Designing a minibinder against a bacterial Smr domain-containing protein

The chemical problem at this site is that oily and charged side chains sit next to each other. One helix of the target, a bacterial Smr domain-containing protein, displays a pair of isoleucines among acidic, basic and amide groups. A binder has to cover the hydrocarbon without leaving the polar neighbors cut off from both water and a partner.

Target sequence: MVKIKRETYTLEMQDVKTETRLDLHEKRVHEVEELLSKFIDRAIINDLERLVVIHGKGSGRVQREVWRYLESNPAVSSYEFAGTREGSYGATVVILK

Starting binder, 92 residues: QRRPEDYSDAELARLNAEREFLARFSEFGNRADFLEPSASDDKIRRKIDAARSQGFLLLAEFVENAFRAGDRRKLRMGLAILRDAIELARQQ

A model of the two together, with the target as the first chain:
């Protein structure tokens, strides 16, 4: 039986940077909710407050599904299109409560 | 609430790993070397909800029970374990 020591597990986590950006621009609309919920739940557990979700400009289908999900998530304080340096209308900045 | 026979083999393996983590850390959880939670009660509640959403049912229950009991030591331990567990799961 293999056991994971608390100290060893903590050391592995200390070496991993927590991502604040999620790239969905090549994903299909039906993949958005699962990927985005995992990203936001991980961010909540890690005490992150500001996230960037890249969805692309295209037809707007991915962007609309992203905004639909963000509107439904009670942990989200606000969201808006990113500034020019963060992807403009191809990305959304998410602020968590 | 799902019953054990409703879970896949991978889900059962995760639940067993959660149980083993909790048993190990509870045995040594009287140490005061965990960081104090910086989160408000609302943020702790949201972390519990996020853990359940991601399938960490035993860890979420542990954290919630510690939170309701006002047991700050167990709460800090549970939150630290949860953070480690979700990061390990993302890497696999």

The target helix carries K38, D41, R42, I44, I45 and N46, with D47 in the loop just beyond. The binder meets it mainly with helix 2 (K43, R46, K47, A50, S53, Q54) and helix 4 (L82, R83, I86, E87, R90). Nobody has measured binding here, so every structure and effect below comes from a computational prediction. Each candidate is compared with the baseline, meaning the best design up to that point.

1. Per the prediction, A51V appears to compromise binding severely. Binder A51, in helix 2, only grazes target I45, and with valine there the model finds no convincing arrangement of the complex. More hydrocarbon beside an isoleucine sounds attractive, but valine branches right next to the backbone and suits a helix less well than alanine. The position may have room for little more than a methyl group.

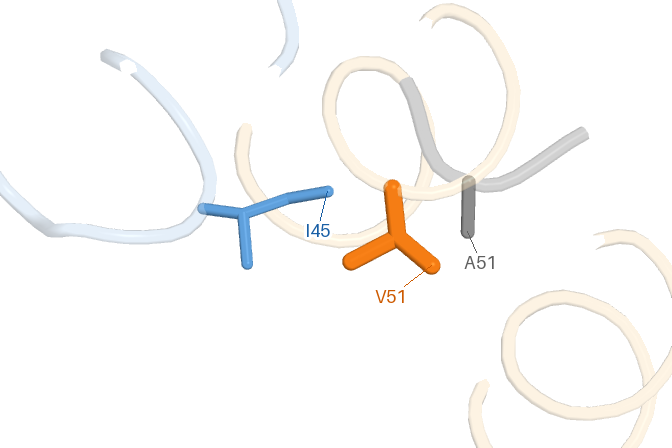
A51V overlaid on the baseline pose near target I45, with the old side chain gray, the new one orange and target residues blue. Throughout, dashed lines are the polar contacts of just the one model drawn; the text follows the consensus of the predictions, so the two can differ.

2. E87L on the binder: predicted binding is down against the baseline. In helix 4, E87 forms a salt bridge with target R42 and a hydrogen bond with target N46. Leucine can make neither, and instead rests against target V16 and N46 as the binder shifts. The new nonpolar contact apparently does not repay the loss of two polar interactions.

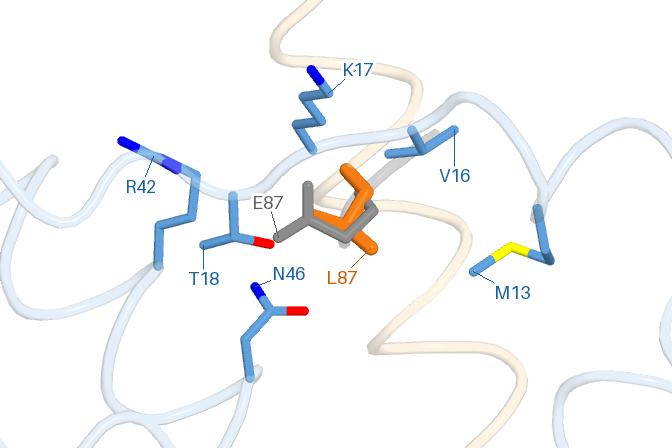
E87L with target M13, V16, T18, R42 and N46.

3. The change is E87W, and the binder's modelled hold on the target is much looser. Tryptophan also removes the carboxylate that pairs with target R42 and N46, but this time no reliable pose emerges. Since leucine still allows a complex, the additional damage plausibly comes from having to accommodate a large, rigid ring.

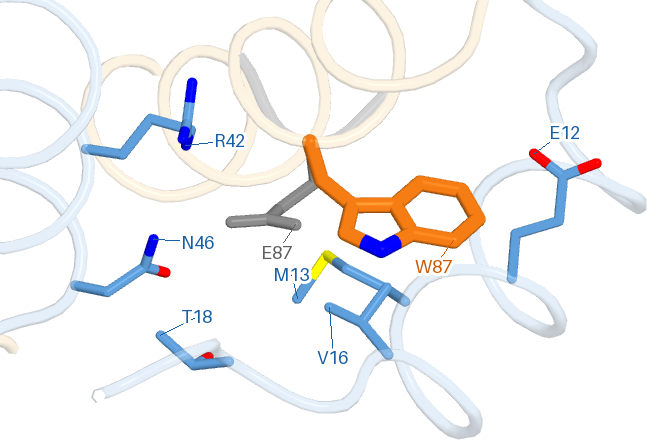
E87W with target E12, M13, V16, T18, R42 and N46.

4. Predicted binding under F21G+A85E is badly impaired. Neither binder F21 in helix 1 nor A85 in helix 4 keeps a steady contact with the target, yet the mutant cannot be placed with confidence, so lost contacts do not explain the result. Glycine may weaken helix 1, or glutamate may disturb the binder's own packing. The pair does not tell us which mutation matters.

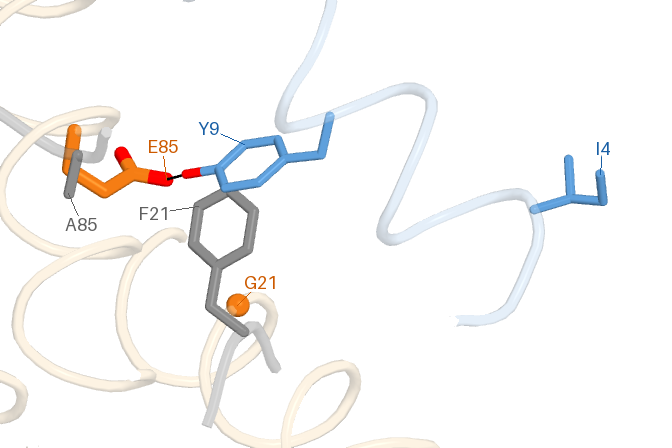
F21G+A85E with target I4 and Y9.

5. In the model, R46E appears to cost a great deal of binding. Binder R46, in helix 2, lies against target A75 and K97, and the glutamate version has no dependable pose. On charge alone, an acid near a lysine would look like an improvement. The arginine's contribution may instead be its long reach and packing surface, or the positive charge it brings to a face that approaches several target acids.

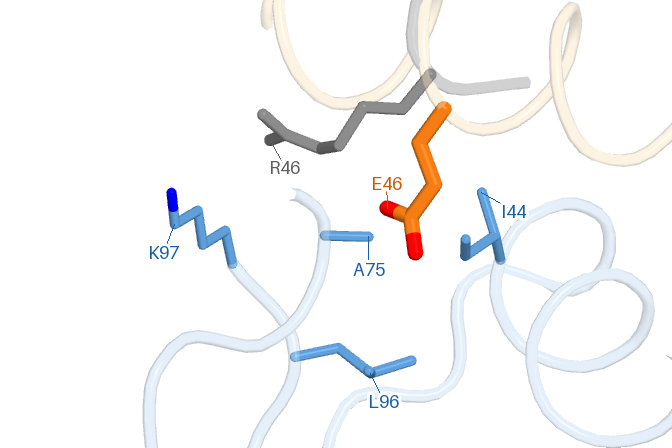
R46E overlaid on the baseline pose, with target I44, A75, L96 and K97.

6. K47F on the binder: computed binding is far below the baseline. K47 does two jobs from helix 2, laying its hydrocarbon stem on target I44 and pairing its amine with target D47. Phenylalanine could in principle cover the isoleucine, but it offers the aspartate no positive charge, and the model cannot settle on a complex. The boundary between oily and acidic surface seems to suit a side chain that is both greasy and cationic.

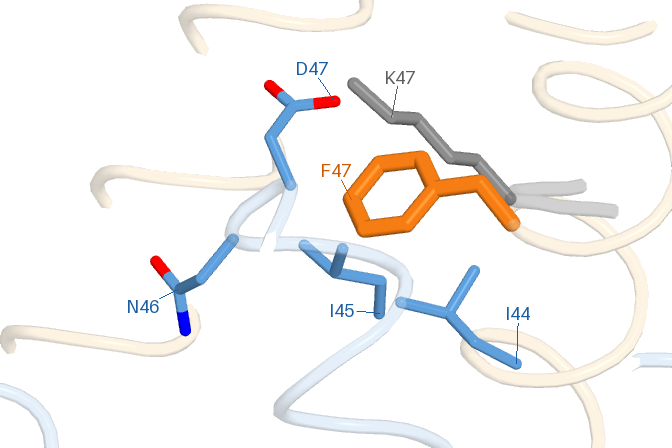
K47F overlaid on the baseline pose, with target I44, I45, N46 and D47.

7. With the change L82F+R83P, the predicted grip is far weaker. Binder L82 packs against target I45 and R83 against target N46, and the double mutant yields no trustworthy pose. Proline lacks the backbone NH needed within a helix and could distort helix 4, while phenylalanine could crowd I45. Either is a reasonable suspect, and their effects cannot be separated here.

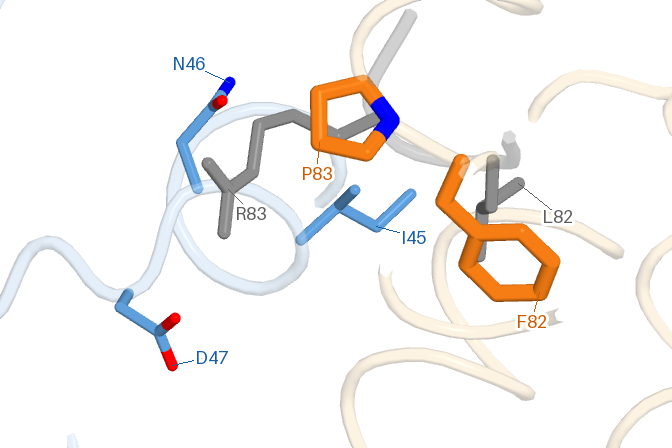
L82F+R83P overlaid on the baseline pose, with target I45, N46 and D47.

8. Binding under S38R+R90E is predicted to be heavily impaired. Binder S38 is a loop residue with no persistent target contact, while R90 in helix 4 leans on target R42 despite their shared positive charge. Glutamate might be expected to turn that repulsion into a salt bridge, yet no credible complex results. Losing the arginine's packing could be responsible, as could the new arginine in the loop.

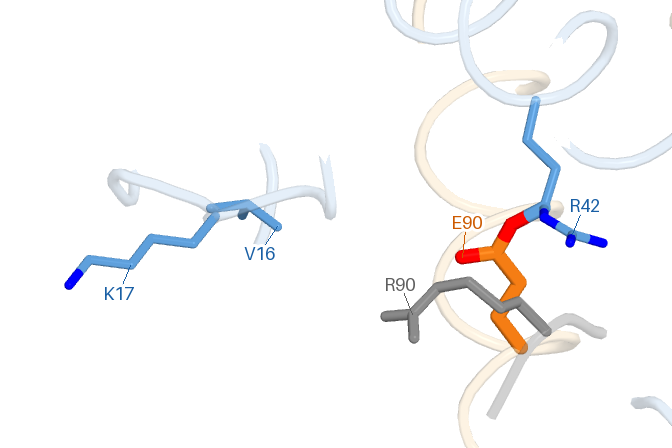
R90E with target V16, K17 and R42.

9. Per the model, F25Y appears to be neutral. The pose moves, but neither phenylalanine nor tyrosine at this helix 1 position holds a steady contact with the target. The added hydroxyl seems to be tolerated without finding a useful partner, and the baseline keeps F25.

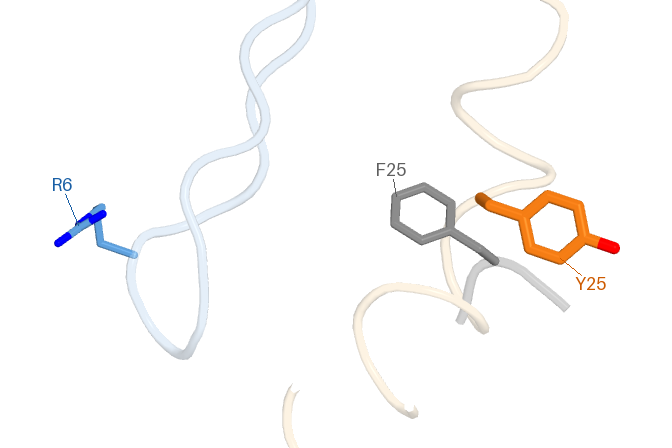
F25Y with target R6.

10. L82S on the binder: predicted binding falls sharply from the baseline. This mutation acts alone on the helix 4 leucine that covers target I45, and it leaves the docking unresolved. Serine is short and polar, so it probably exposes the isoleucine and may also loosen the binder's own packing. That makes a case for leucine here, although it does not settle what phenylalanine did in candidate 7.

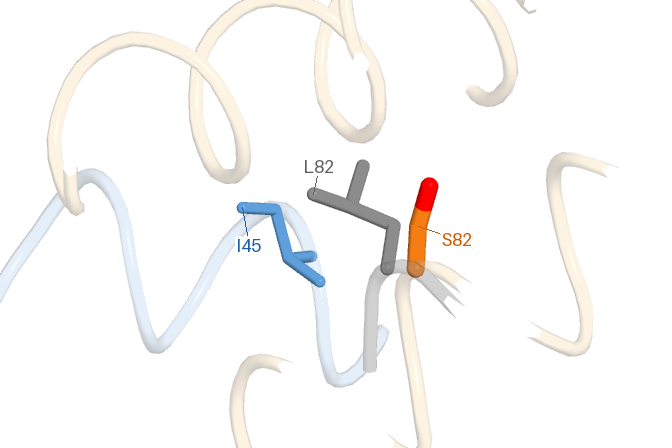
L82S overlaid on the baseline pose near target I45.

11. The change is E87R, and the computed hold is looser. The binder shifts so that arginine touches target V16 and N46 and hydrogen-bonds to target T18 and N46. The backbone of binder I86 also gains a hydrogen bond to target R42, but the salt bridge to R42 is gone. Leucine, tryptophan and arginine all give up that charge pair and all fare worse, which suggests it is worth more than the replacement contacts.

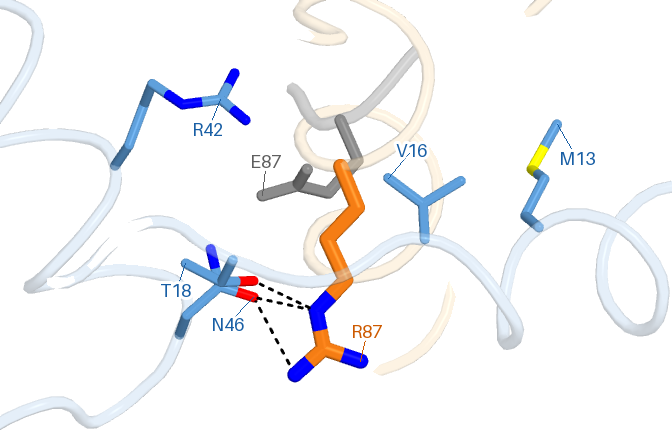
E87R with target M13, V16, T18, R42 and N46.

12. Under A50L+S53R, modelled binding is greatly impaired. In helix 2, A50 nestles against target D41, I44 and I45, while S53 hydrogen-bonds to D41. Both replacements are considerably larger, and no well-defined complex is found. An alanine touching three residues probably has little space to spare, so leucine could prop the helices apart, though this pair alone cannot assign blame.

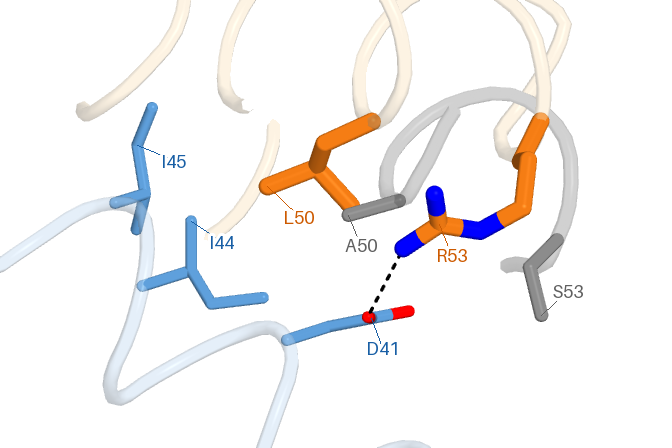
A50L+S53R with target D41, I44 and I45.

13. Per the prediction, K47E appears to undermine binding drastically. The lysine that covers target I44 and pairs with target D47 becomes an acid, which would face another acid, and the model loses any clear pose. Together with K47F, this suggests that the position needs its positive charge, since neither an aromatic ring nor a carboxylate substitutes for it.

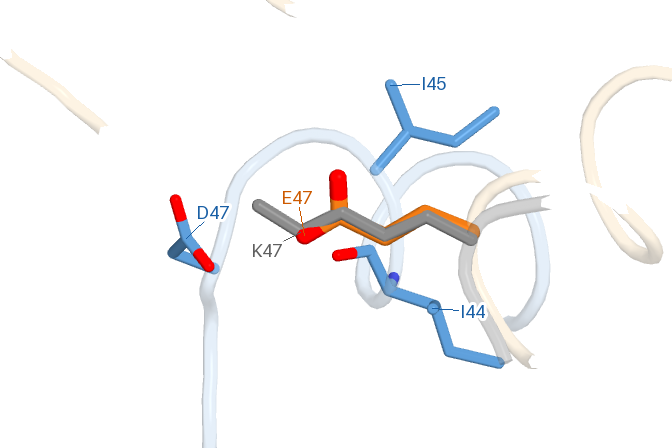
K47E overlaid on the baseline pose, with target I44, I45 and D47.

14. A39E on the binder: predicted binding is up against the baseline. A39 sits in a loop with no regular target contact, and glutamate brings a negative charge near target D47, which would normally be unfavorable. Elsewhere, binder R83 gains a hydrogen bond to target N46. The local contact does not explain the gain, so the effect may be indirect, perhaps through the loop or the start of helix 2. A39E is carried forward into the new baseline.

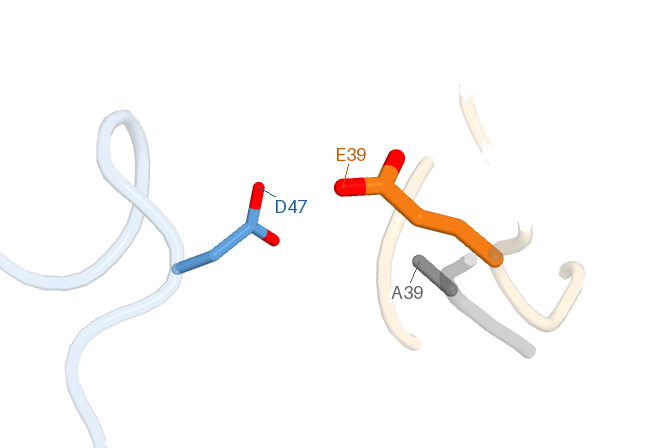
A39E with target D47.

15. The change is A50E, and the expected hold on the target is far looser. Alanine's snug contact with target D41, I44 and I45 gives way to a complex the model cannot place reliably. Glutamate would push a larger, charged group against two isoleucines and an aspartate. Excess bulk is an explanation that fits both this mutation and the leucine in candidate 12, with charge a likely extra penalty here. The A39E baseline stands.

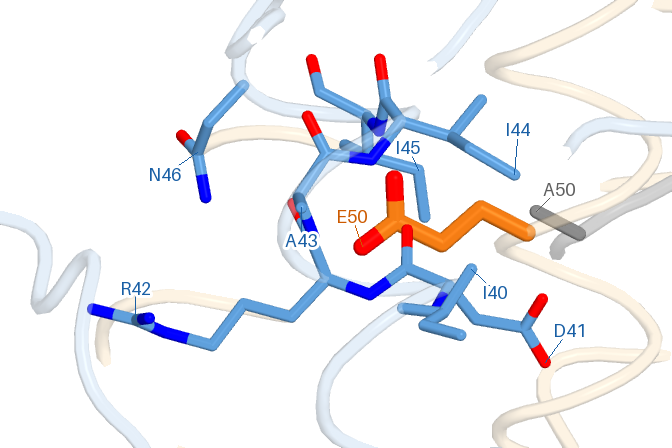
A50E overlaid on the baseline pose, with target D41, I44 and I45 among their neighbors.

16. Predicted binding under F21V+S53R is improved. In the current baseline, binder F21 packs against target I4, whereas valine only brushes target Y9. At binder position 53, serine's hydrogen bond to target D41 becomes an arginine salt bridge with added packing on the same aspartate. The pose shifts, and the hydrogen bond from binder R83 to target N46 disappears.

The new charge pair is an appealing explanation, but neither mutation is tested alone. Arginine's acceptance here does cast more suspicion on A50L in candidate 12, though the backgrounds differ. Both mutations are kept.

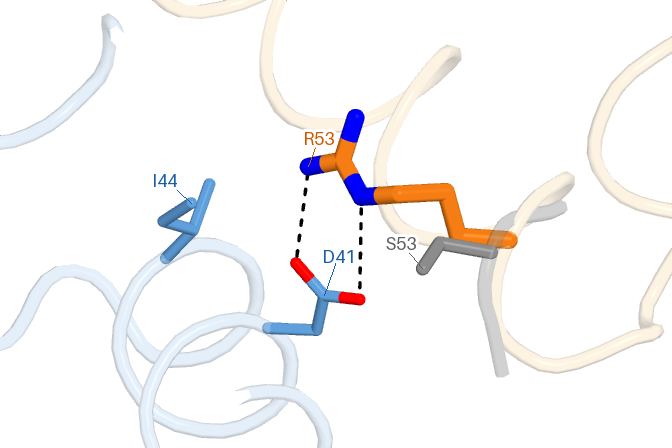
S53R with target D41 and I44.

The best design overall is F21V+A39E+S53R, which has a confidently modelled interface and is predicted to bind far better than the starting binder.

Final sequence: QRRPEDYSDAELARLNAEREVLARFSEFGNRADFLEPSESDDKIRRKIDAARRQGFLLLAEFVENAFRAGDRRKLRMGLAILRDAIELARQQ

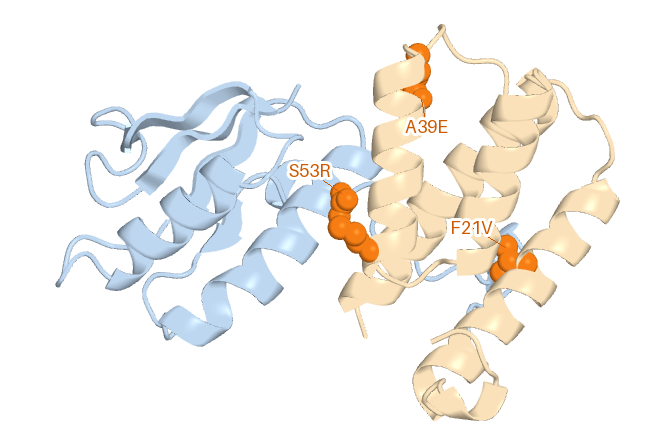
The whole final complex, with the target pale blue, the binder pale orange and the side chains that differ from the start as orange spheres.

What the predictions favor is close nonpolar packing on target I44 and I45, surrounded by matched charges. On binder helix 2, that means a small alanine at 50, a small neighbor at 51, and lysine at 47 to cover the isoleucines and pair with target D47. R46 rests against target K97, while R53 and Q54 supply a salt bridge and a hydrogen bond to target D41. On helix 4, L82 and I86 cover target I45, and an acid at 87 engages target R42 and N46. R83 and R90 add packing, though neither is tested alone.

The predictions argue against extra bulk at binder 50 or 51, a small polar residue at 82, an acid at 46, and giving up the charge pairs at 47 or 87. They also discourage judging by charge alone: the best design keeps E39 near target D47 and R90 near target R42, while its ion pairs with target D41, R42 and D47 ring the hydrophobic patch.